# Tuning a nanobody against a DUF192 domain-containing protein

The target is a DUF192 domain-containing protein: MKEIELYLKNRRLTVELADTLPRKAKGLMFRKKLESGKGMLFVFKKNQSIPIWMFGMRIPIDIIWINSAKEVVHIERDVEPCTSMHCPIMKSQTPSQYVLEVNAGLSNELGLTINELVSFNLI

The starting nanobody, numbered sequentially rather than by an antibody scheme: QVQLVESGGGLVQAGGSLRLSCAASESFSSIVLMGWFRQAPGPEREFVATILIIDGSTYYRNSVKGRFTISRDNAKNTVYLQMNNMKPEDTAVYYCAAIRYEDRGSSRPFHYWGQGTQVTVSS

In silico complex, binder last:
């Protein structure tokens, strides 16, 4: 799995890239934990509506939508695990090109807000 | 439209085994995930097992772990549920379900369902 470094405010993260359709479909599904400082960055070809389905999630997460200018446009905090038939789909009303998933609580710990820049380089 | 056909249901004594099959009308190349759900007396279908088609990753309801095994045959576009050491509480109608790549952004987790196959475990 490809990984890159990403800065969320002053916090360095090492994130796995979900840059293919199968990798995006799997996401963090079935993971029993995310190590501290780890996460997953979903990469899309263009700004678009990106729904995130919570089925198969075994850990709570924060979900952060990021536009093509690498600005945070939406945050869902402390999203609970789900394995039922009726798992929620989370989405941003604002178009995004990336979605970052991290351990629940990190966005609150960092005081992350809308319009903050996220620093990373693909490749 | 994906059509799903379950088979292999029937009557089995407690401690016995059954193998369910679910054949898909489309190539597995268009399918992200397949799963088994069951409905005992009550209003809701409950999750049993899933398999991610691209890499074979599996996830099980806790009460069936170690007794049930989900598997796939990509050449036949078929998933199986091997049910061992069956108990009376496994009695239910078992449904196969699927998610296609096209439907991943949907508000409902599973769009395609089979007709169901009855499984009855006698004492």
């Amino acid at each position: 799995m490809k990984e890159i470094e990403l800065y969320l405010k002053n916090r360095r993260l090492t994130v796995e890239l979900a840059d293919t359709l199968p990798r995006k479909a799997k996401g963090l599904m079935f993971r029993k934990k995310l190590e501290s400082g780890k996460g997953m960055l979903f990469v899309f070809k263009k700004n678009q509506s990106i729904p995130i389905w919570m089925f198969g999630m075994r850990i709570p997460i924060d979900i952060i939508w990021i536009n093509s200018a690498k600005e945070v446009v939406h945050i869902e905090r402390d999203v609970e695990p789900c394995t039922s038939m009726h798992c929620p789909i989370m989405k941003s009303q604002t178009p995004s090109q990336y979605v970052l998933e991290v351990n629940a609580g990190l966005s609150n710990e960092l005081g992350l807000t809308i319009n903050e820049l996220v620093s990373f380089n693909l490749i | 439209q994906v059509q799903l056909v379950e088979s292999g249901g029937g009557l089995v004594q407690a401690g016995g085994s059954l193998r369910l099959s679910c054949a898909a009308s489309e190539s597995f190349s268009s399918i992200v995930l397949m799963g088994w759900f069951r409905q005992a007396p009550g209003p809701e279908r409950e999750f049993v097992a899933t398999i991610l088609i691209i890499d074979g990753s599996t996830y099980y309801r806790n009460s069936v772990k170690g007794r049930f095994t989900i598997s796939r045959d990509n050449a036949k576009n078929t998933v199986y549920l091997q049910m061992n050491n069956m108990k009376p509480e496994d009695t239910a109608v078992y449904y196969c379900a699927a998610i296609r790549y096209e439907d991943r952004g949907s508000s409902r987790p599973f769009h395609y369902w089979g007709q169901g196959t009855q499984v009855t475990v006698s004492s």

Nothing here is measured in a lab; every structure and every outcome is a computer prediction.

## T50V and Y101T

Consider T50V with Y101T, a pair predicted to leave binding about where it starts. In the binder's CDR2 loop, Thr50 rests against target Phe55, and the similarly sized but nonpolar valine reaches target Phe30 too. In CDR3, shrinking Tyr101 to threonine nearly removes a contact with target Leu21, while binder Pro109 picks up target Ile89. Gains and losses may cancel. The starting design remains the incumbent, the best so far and the base for the next variant.

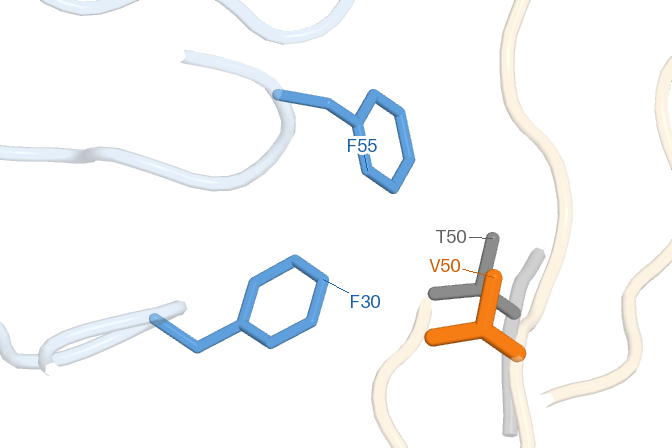
T50V beside target Phe30 and Phe55, with the old side chain in gray, the new one in orange and target residues in blue. In every panel, a dashed line is a polar contact in that particular model; the description keeps to bonds found in a majority of the models.

## T50Y, S106W and S107Y

This variant looks, in prediction, like neither a better nor a worse binder than the incumbent. The two CDR3 serines only graze target Ile89. In their place, Trp106 lies against target Lys24, Phe44, Ile50 and Pro51, while Tyr107 hydrogen-bonds to the target backbone at Ala25 and Lys26 and touches Met29 and Trp53. Binder Tyr50 adds target Phe30. However, the pose shifts, and binder Arg104 loses target Lys24 and Ala25. The added bulk brings no net benefit and is not kept.

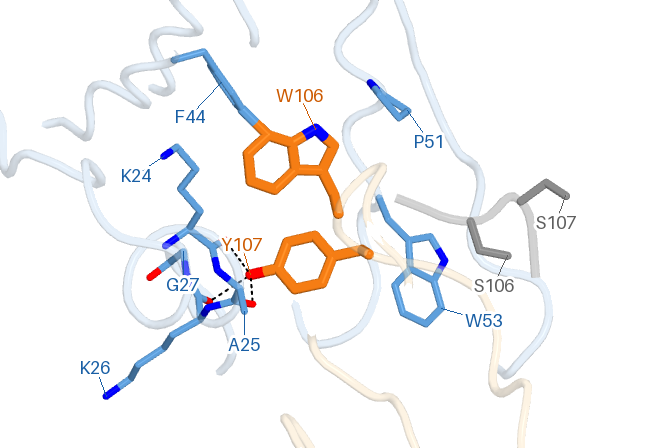
S106W and S107Y near target Lys24, Ala25, Lys26, Phe44 and Trp53, with the old binder laid onto the new pose.

## S57L and R104H

For S57L with R104H, the predicted direction of binding is flat. Leucine has no hydroxyl, so the hydrogen bond from CDR2 Ser57 to target Lys26 disappears. In CDR3, histidine trades Arg104's hold on target Lys24 and Ala25 for packing and a hydrogen bond with target Trp53. One anchor may be replacing others, and the incumbent stays.

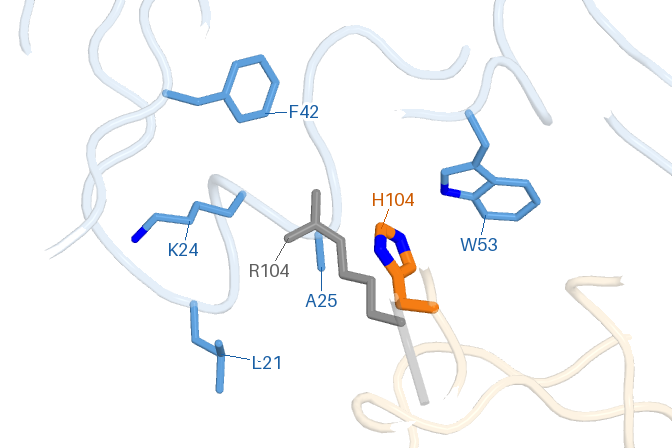
R104H among target Leu21, Lys24, Ala25, Phe42 and Trp53.

## S57N, R104K and P109I

Take S57N, R104K and P109I, which together worsen predicted binding. In the incumbent, Ser57 bonds to target Lys26, Arg104 bonds to the backbone of target Lys24, and Pro109 sits against target Trp53. The variant cannot be placed reliably, so its contacts are unknown, and it is dropped. Losing a rigid proline might loosen CDR3, but no substitution can be singled out.

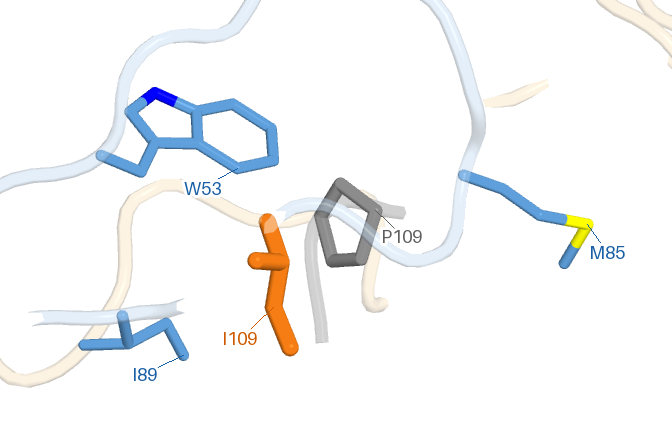
P109I with target Trp53, Met85 and Ile89.

## T50A and R108T

The T50A and R108T variant is expected to bind about as well as the incumbent, which stays. Binder Ala50 gives up threonine's contact with target Phe55, but binder Leu33 now meets that ring, perhaps compensating. In CDR3, Arg108 only brushes target Ile89, so little seems lost when threonine makes no lasting contact.

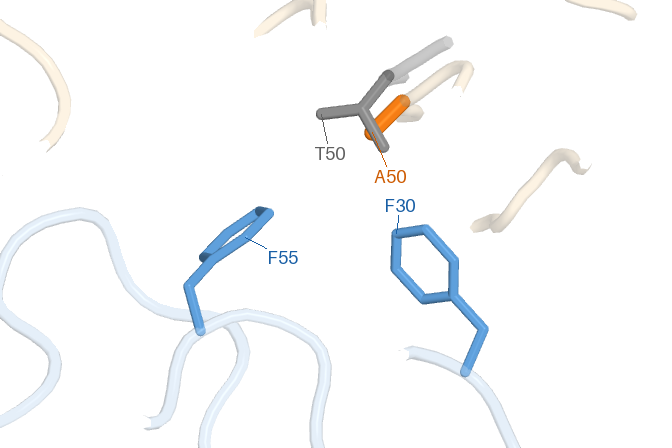
T50A beside target Phe30 and Phe55.

## L52F

With L52F alone, predicted binding moves neither up nor down. Leu52 in CDR2 leans on target Lys26; the larger phenylalanine keeps that contact and extends to target Met29 and Phe30. Binder framework residue Glu44 also meets target His86. The extra contacts do not explain the level result, and the incumbent is unchanged.

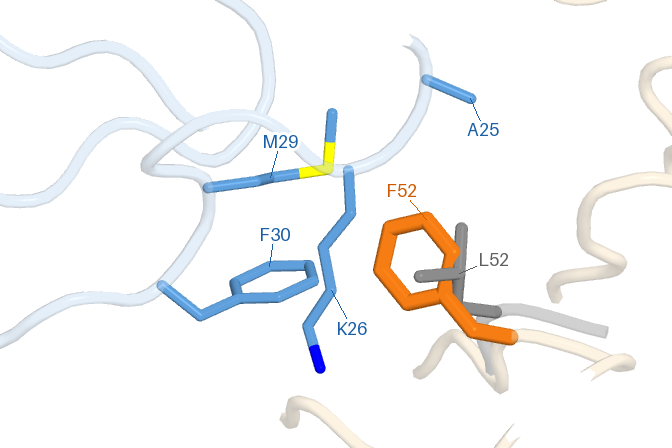
L52F with target Ala25, Lys26, Met29 and Phe30.

## L33I, I54L and S57L

Consider L33I, I54L and S57L, which are predicted to weaken binding and are discarded. The incumbent sets CDR1 Leu33 against target Met29 and CDR2 Ile54 against target Pro22, and its Ser57 bonds to target Lys26. No dependable pose emerges for the variant. Since S57L is tolerated alongside R104H, altered branching at 33 or 54 may matter, although that earlier pairing could have masked a cost.

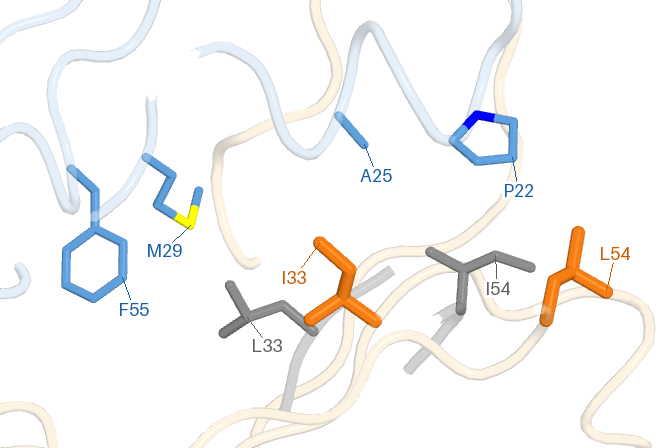
L33I and I54L with target Pro22, Ala25, Met29 and Phe55.

## I99R

The I99R variant looks like a far better binder in prediction, and it becomes the incumbent. Both side chains at this CDR3 position lie against target Trp53, but arginine offers a flat, positively charged group, plausibly suited to a cation–π interaction with the indole ring.

Neighboring contacts change too: binder Leu33 gains target Phe55, binder Phe47 gains target Thr83, and binder Thr50 gains target Phe30. Binder Arg104 releases target Lys24 and Ala25, suggesting those contacts are dispensable. The gain belongs to I99R, whether it acts directly or through this resettling.

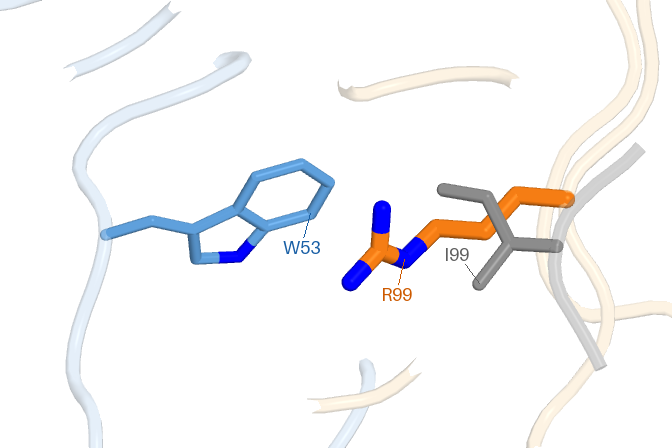
I99R beside target Trp53.

## L52F, E102R and R108N

For L52F, E102R and R108N, predicted binding heads upward, and all three carry forward. Binder Phe52 covers target Ala25 as well as Lys26. Binder Asn108 hydrogen-bonds to target His86, where arginine simply rested against it, and binder Ser57 regains its bond to target Lys26. Neither residue at CDR3 position 102 makes a steady contact. L52F is neutral in the starting design, so the benefit may come from its companions or from the Arg99 background.

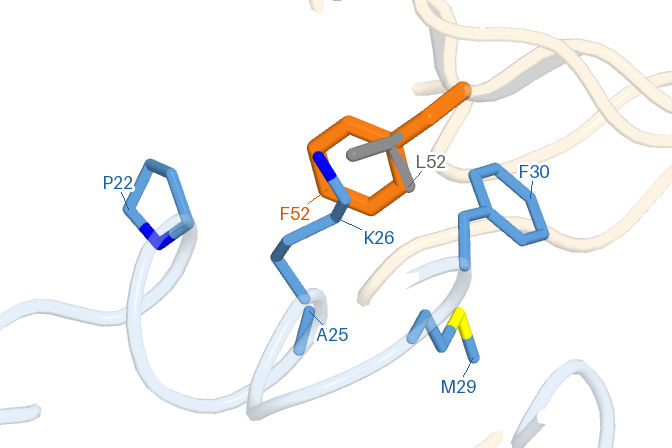
L52F among target Pro22, Ala25, Lys26, Met29 and Phe30.

## F52L and S57D

Take F52L with S57D, a pair that lowers predicted binding and is not kept. Binder Asp57 turns serine's hydrogen bond with target Lys26 into a salt bridge and still touches target Phe30, while binder Leu52 loses target Ala25. That lost packing may be the cost. Alternatively, binder Asp55 already pairs with the same lysine, and a second acid nearby may be unwelcome.

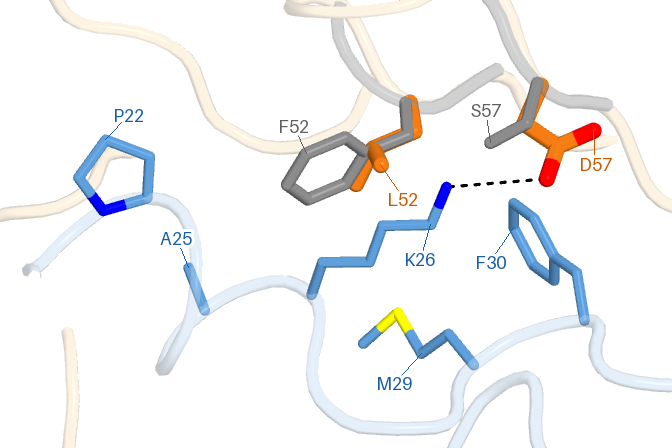
F52L and S57D near target Ala25, Lys26 and Phe30.

## F52L, Y59Q and N108Y

This variant is modelled as a worse binder than the incumbent, which stands. In CDR2, Tyr59 spans target Phe30, Arg58 and Thr83; glutamine keeps Phe30 but swaps the others for Gly56. Binder Leu52 again loses target Ala25, and binder Tyr108 touches target His86 without asparagine's hydrogen bond. Binder Ile54 also leaves target Pro22, and binder Ser57 stops bonding to target Lys26, suggesting a looser CDR2 overall.

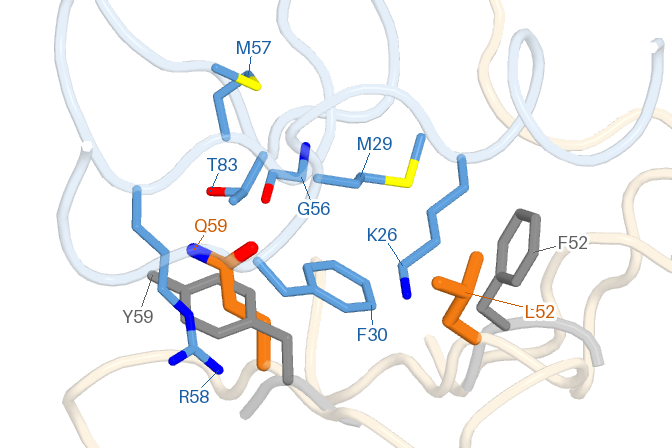
Y59Q and F52L near target Lys26, Phe30, Gly56, Arg58 and Thr83.

## S57T and S107T

With S57T and S107T, the predicted direction is steeply downward, so both serines stay. Each substitution adds only a methyl group. Binder Thr57 still bonds to target Lys26 but leaves Phe30, while binder Thr107 loses serine's backbone-to-backbone hydrogen bond with target Cys87. The pose shifts, separating binder Leu33 from target Phe55 and binder Phe47 from target Thr83. Branching next to the backbone may fit poorly at either site.

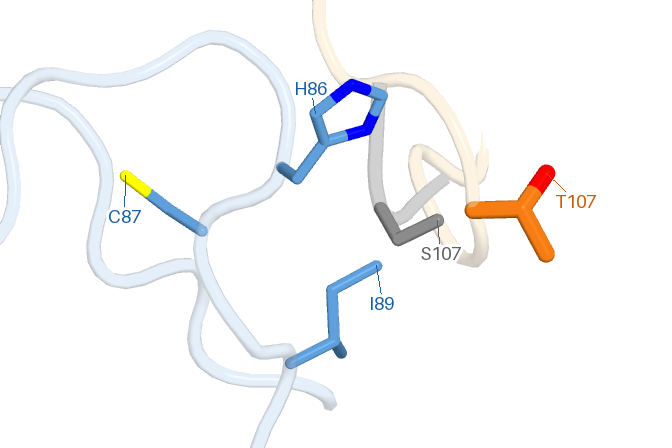
S107T with target His86, Cys87 and Ile89.

## L33V, T50I and Y59W

Consider L33V, T50I and Y59W, which sharply worsen predicted binding and are set aside. Binder Leu33 bridges target Met29 and Phe55, whereas the shorter valine holds neither. Binder Ile50 retains target Phe30, and binder Trp59 keeps target Phe30 and Arg58 but loses Thr83 as the pose moves. Lost reach at 33 is a plausible cause, though the larger side chains could also displace the binder.

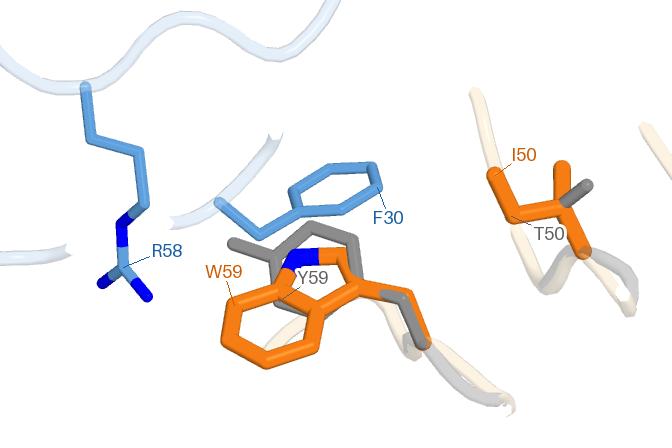
Y59W and T50I beside target Phe30 and Arg58, with the old binder laid onto the new pose.

## F52D, S57V and Y101W

This variant looks far worse than the incumbent in prediction, and it is dropped. Its placement is too uncertain to read contacts from. Aspartate puts a charge where binder Phe52 covers target Ala25 and Lys26, and valine cannot reproduce binder Ser57's side-chain hydrogen bond. Tryptophan enlarges binder Tyr101, which sits against target Leu21, Pro22 and Ala25. Any of these could disturb the fit along the target's helix.

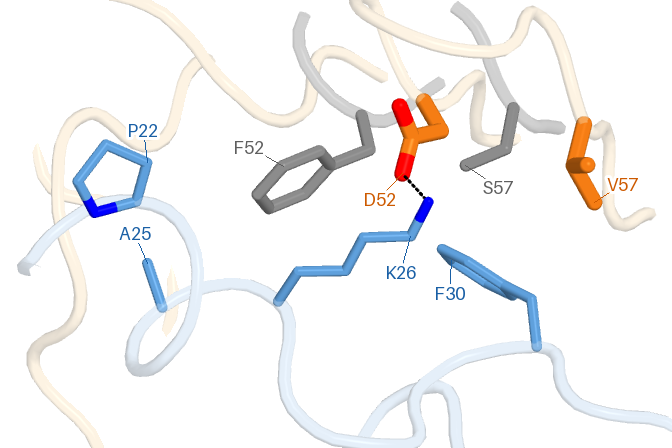
F52D and S57V with target Pro22, Ala25, Lys26 and Phe30.

## F52N and N108P

For F52N with N108P, expected binding falls a long way, and the incumbent stays. Again there is no trustworthy pose. Asparagine removes the binder's ring from target Ala25 and Lys26, while proline constrains CDR3 and lacks the amide side chain that could bond to target His86. Both polar replacements at binder position 52 accompany large losses, though neither is tested alone.

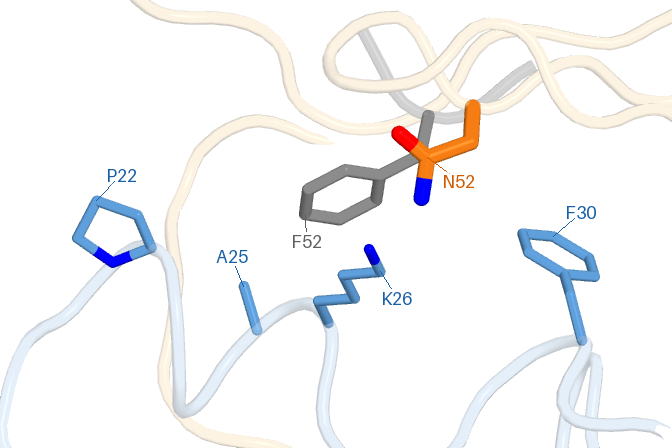
F52N with target Pro22, Ala25, Lys26 and Phe30.

## R99T, S107F and N108R

Take R99T, S107F and N108R, which greatly weaken computed binding and are not kept. Binder Thr99 scarcely reaches target Trp53, arginine's partner. Binder Phe107 lies on target Ile89 instead of bonding to Cys87, and binder Arg108 loses the bond to target His86. Binder Leu33 also leaves target Met29 and Phe55. This fits an important role for the binder's Arg99, although the other substitutions may share the cost.

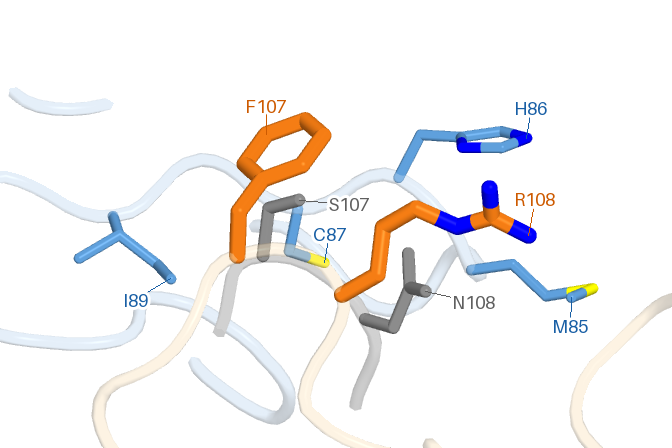
S107F and N108R with target Met85, His86, Cys87 and Ile89.

## V32Y and R104I

The V32Y and R104I variant is predicted to bind better and becomes the incumbent. In CDR1, Tyr32 keeps valine's contact with target Ala25. In CDR3, Ile104 settles on that same alanine, whereas arginine only skims target Leu21 and Phe44. Binder Thr50 also regains target Phe55.

The binder gives up its hydrogen bonds to target Cys87 and His86, and its Pro109 leaves target Phe55. Better nonpolar cover of the helix may outweigh those losses, but neither substitution can take sole credit.

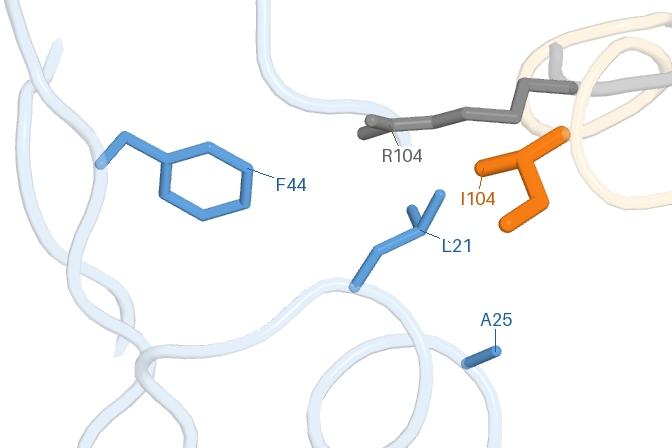
R104I among target Leu21, Ala25 and Phe44.

## Y32F and Y101W

With Y32F and Y101W, predicted binding goes down, and both tyrosines stay. Binder Phe32 still touches target Ala25, and binder Trp101 adds target Pro22 to tyrosine's contacts with Leu21 and Ala25. Binder Leu33 gains target Trp53, but binder Ile104 loses target Ala25. The larger ring may crowd out the isoleucine, or the missing hydroxyls may matter.

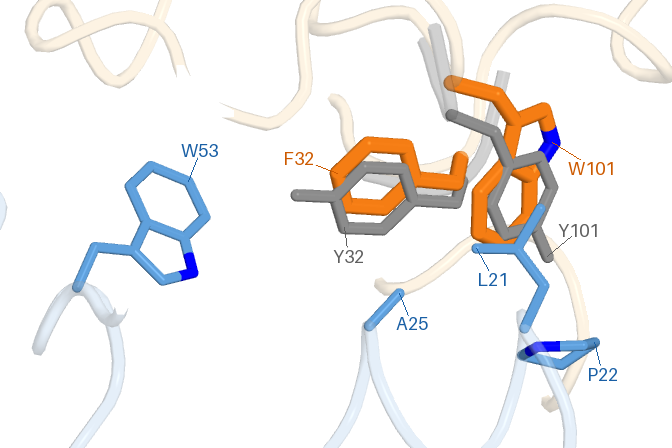
Y101W and Y32F with target Leu21, Pro22, Ala25 and Trp53.

## The resulting design

The best design overall carries V32Y, L52F, I99R, E102R, R104I and R108N. It is predicted to bind far better than the start, with a confidently modelled interface.

Its sequence: QVQLVESGGGLVQAGGSLRLSCAASESFSSIYLMGWFRQAPGPEREFVATIFIIDGSTYYRNSVKGRFTISRDNAKNTVYLQMNNMKPEDTAVYYCAARRYRDIGSSNPFHYWGQGTQVTVSS

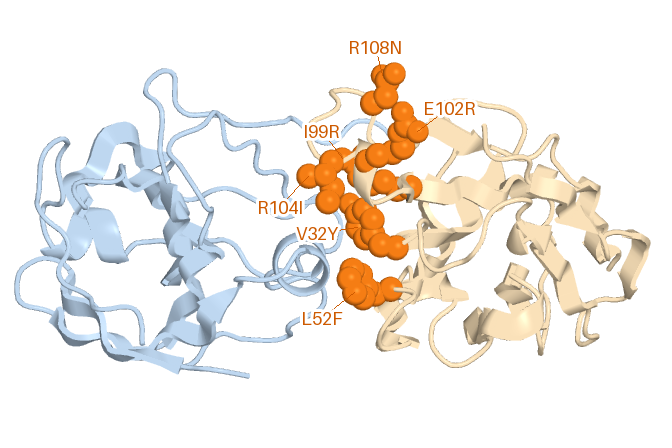
The whole final complex, with the target in pale blue, the binder in pale orange and side chains that differ from the start as orange spheres.

## What this target wants from a binder

The predictions most clearly favor arginine at binder position 99, against target Trp53. Other preferences are inferred from grouped substitutions. Along the target helix from Leu21 to Lys26, they favor aromatic and nonpolar cover from binder Tyr32, Phe52, Ile54, Tyr101 and Ile104, with binder Asp55 and a small Ser57 as polar partners for target Lys26.

On the target's loops, they favor binder Leu33 reaching target Met29 and Phe55, binder Tyr59 spanning target Phe30, Arg58 and Thr83, and binder Pro109 beside target Trp53. The binder's Phe37, Arg45, Phe47, Phe110 and Trp113, never varied, complete the surface around target Phe55 and Met85. Binder position 50 appears tolerant, at least in the starting design.

The predictions argue against short side chains at binder positions 33 and 99, small polar ones at 52, and threonines at 57 and 107 together. They give no reason to add bulk or a salt bridge merely to make more contacts, and instead favor changes that preserve the packing around target Ala25, Phe30, Trp53 and Phe55.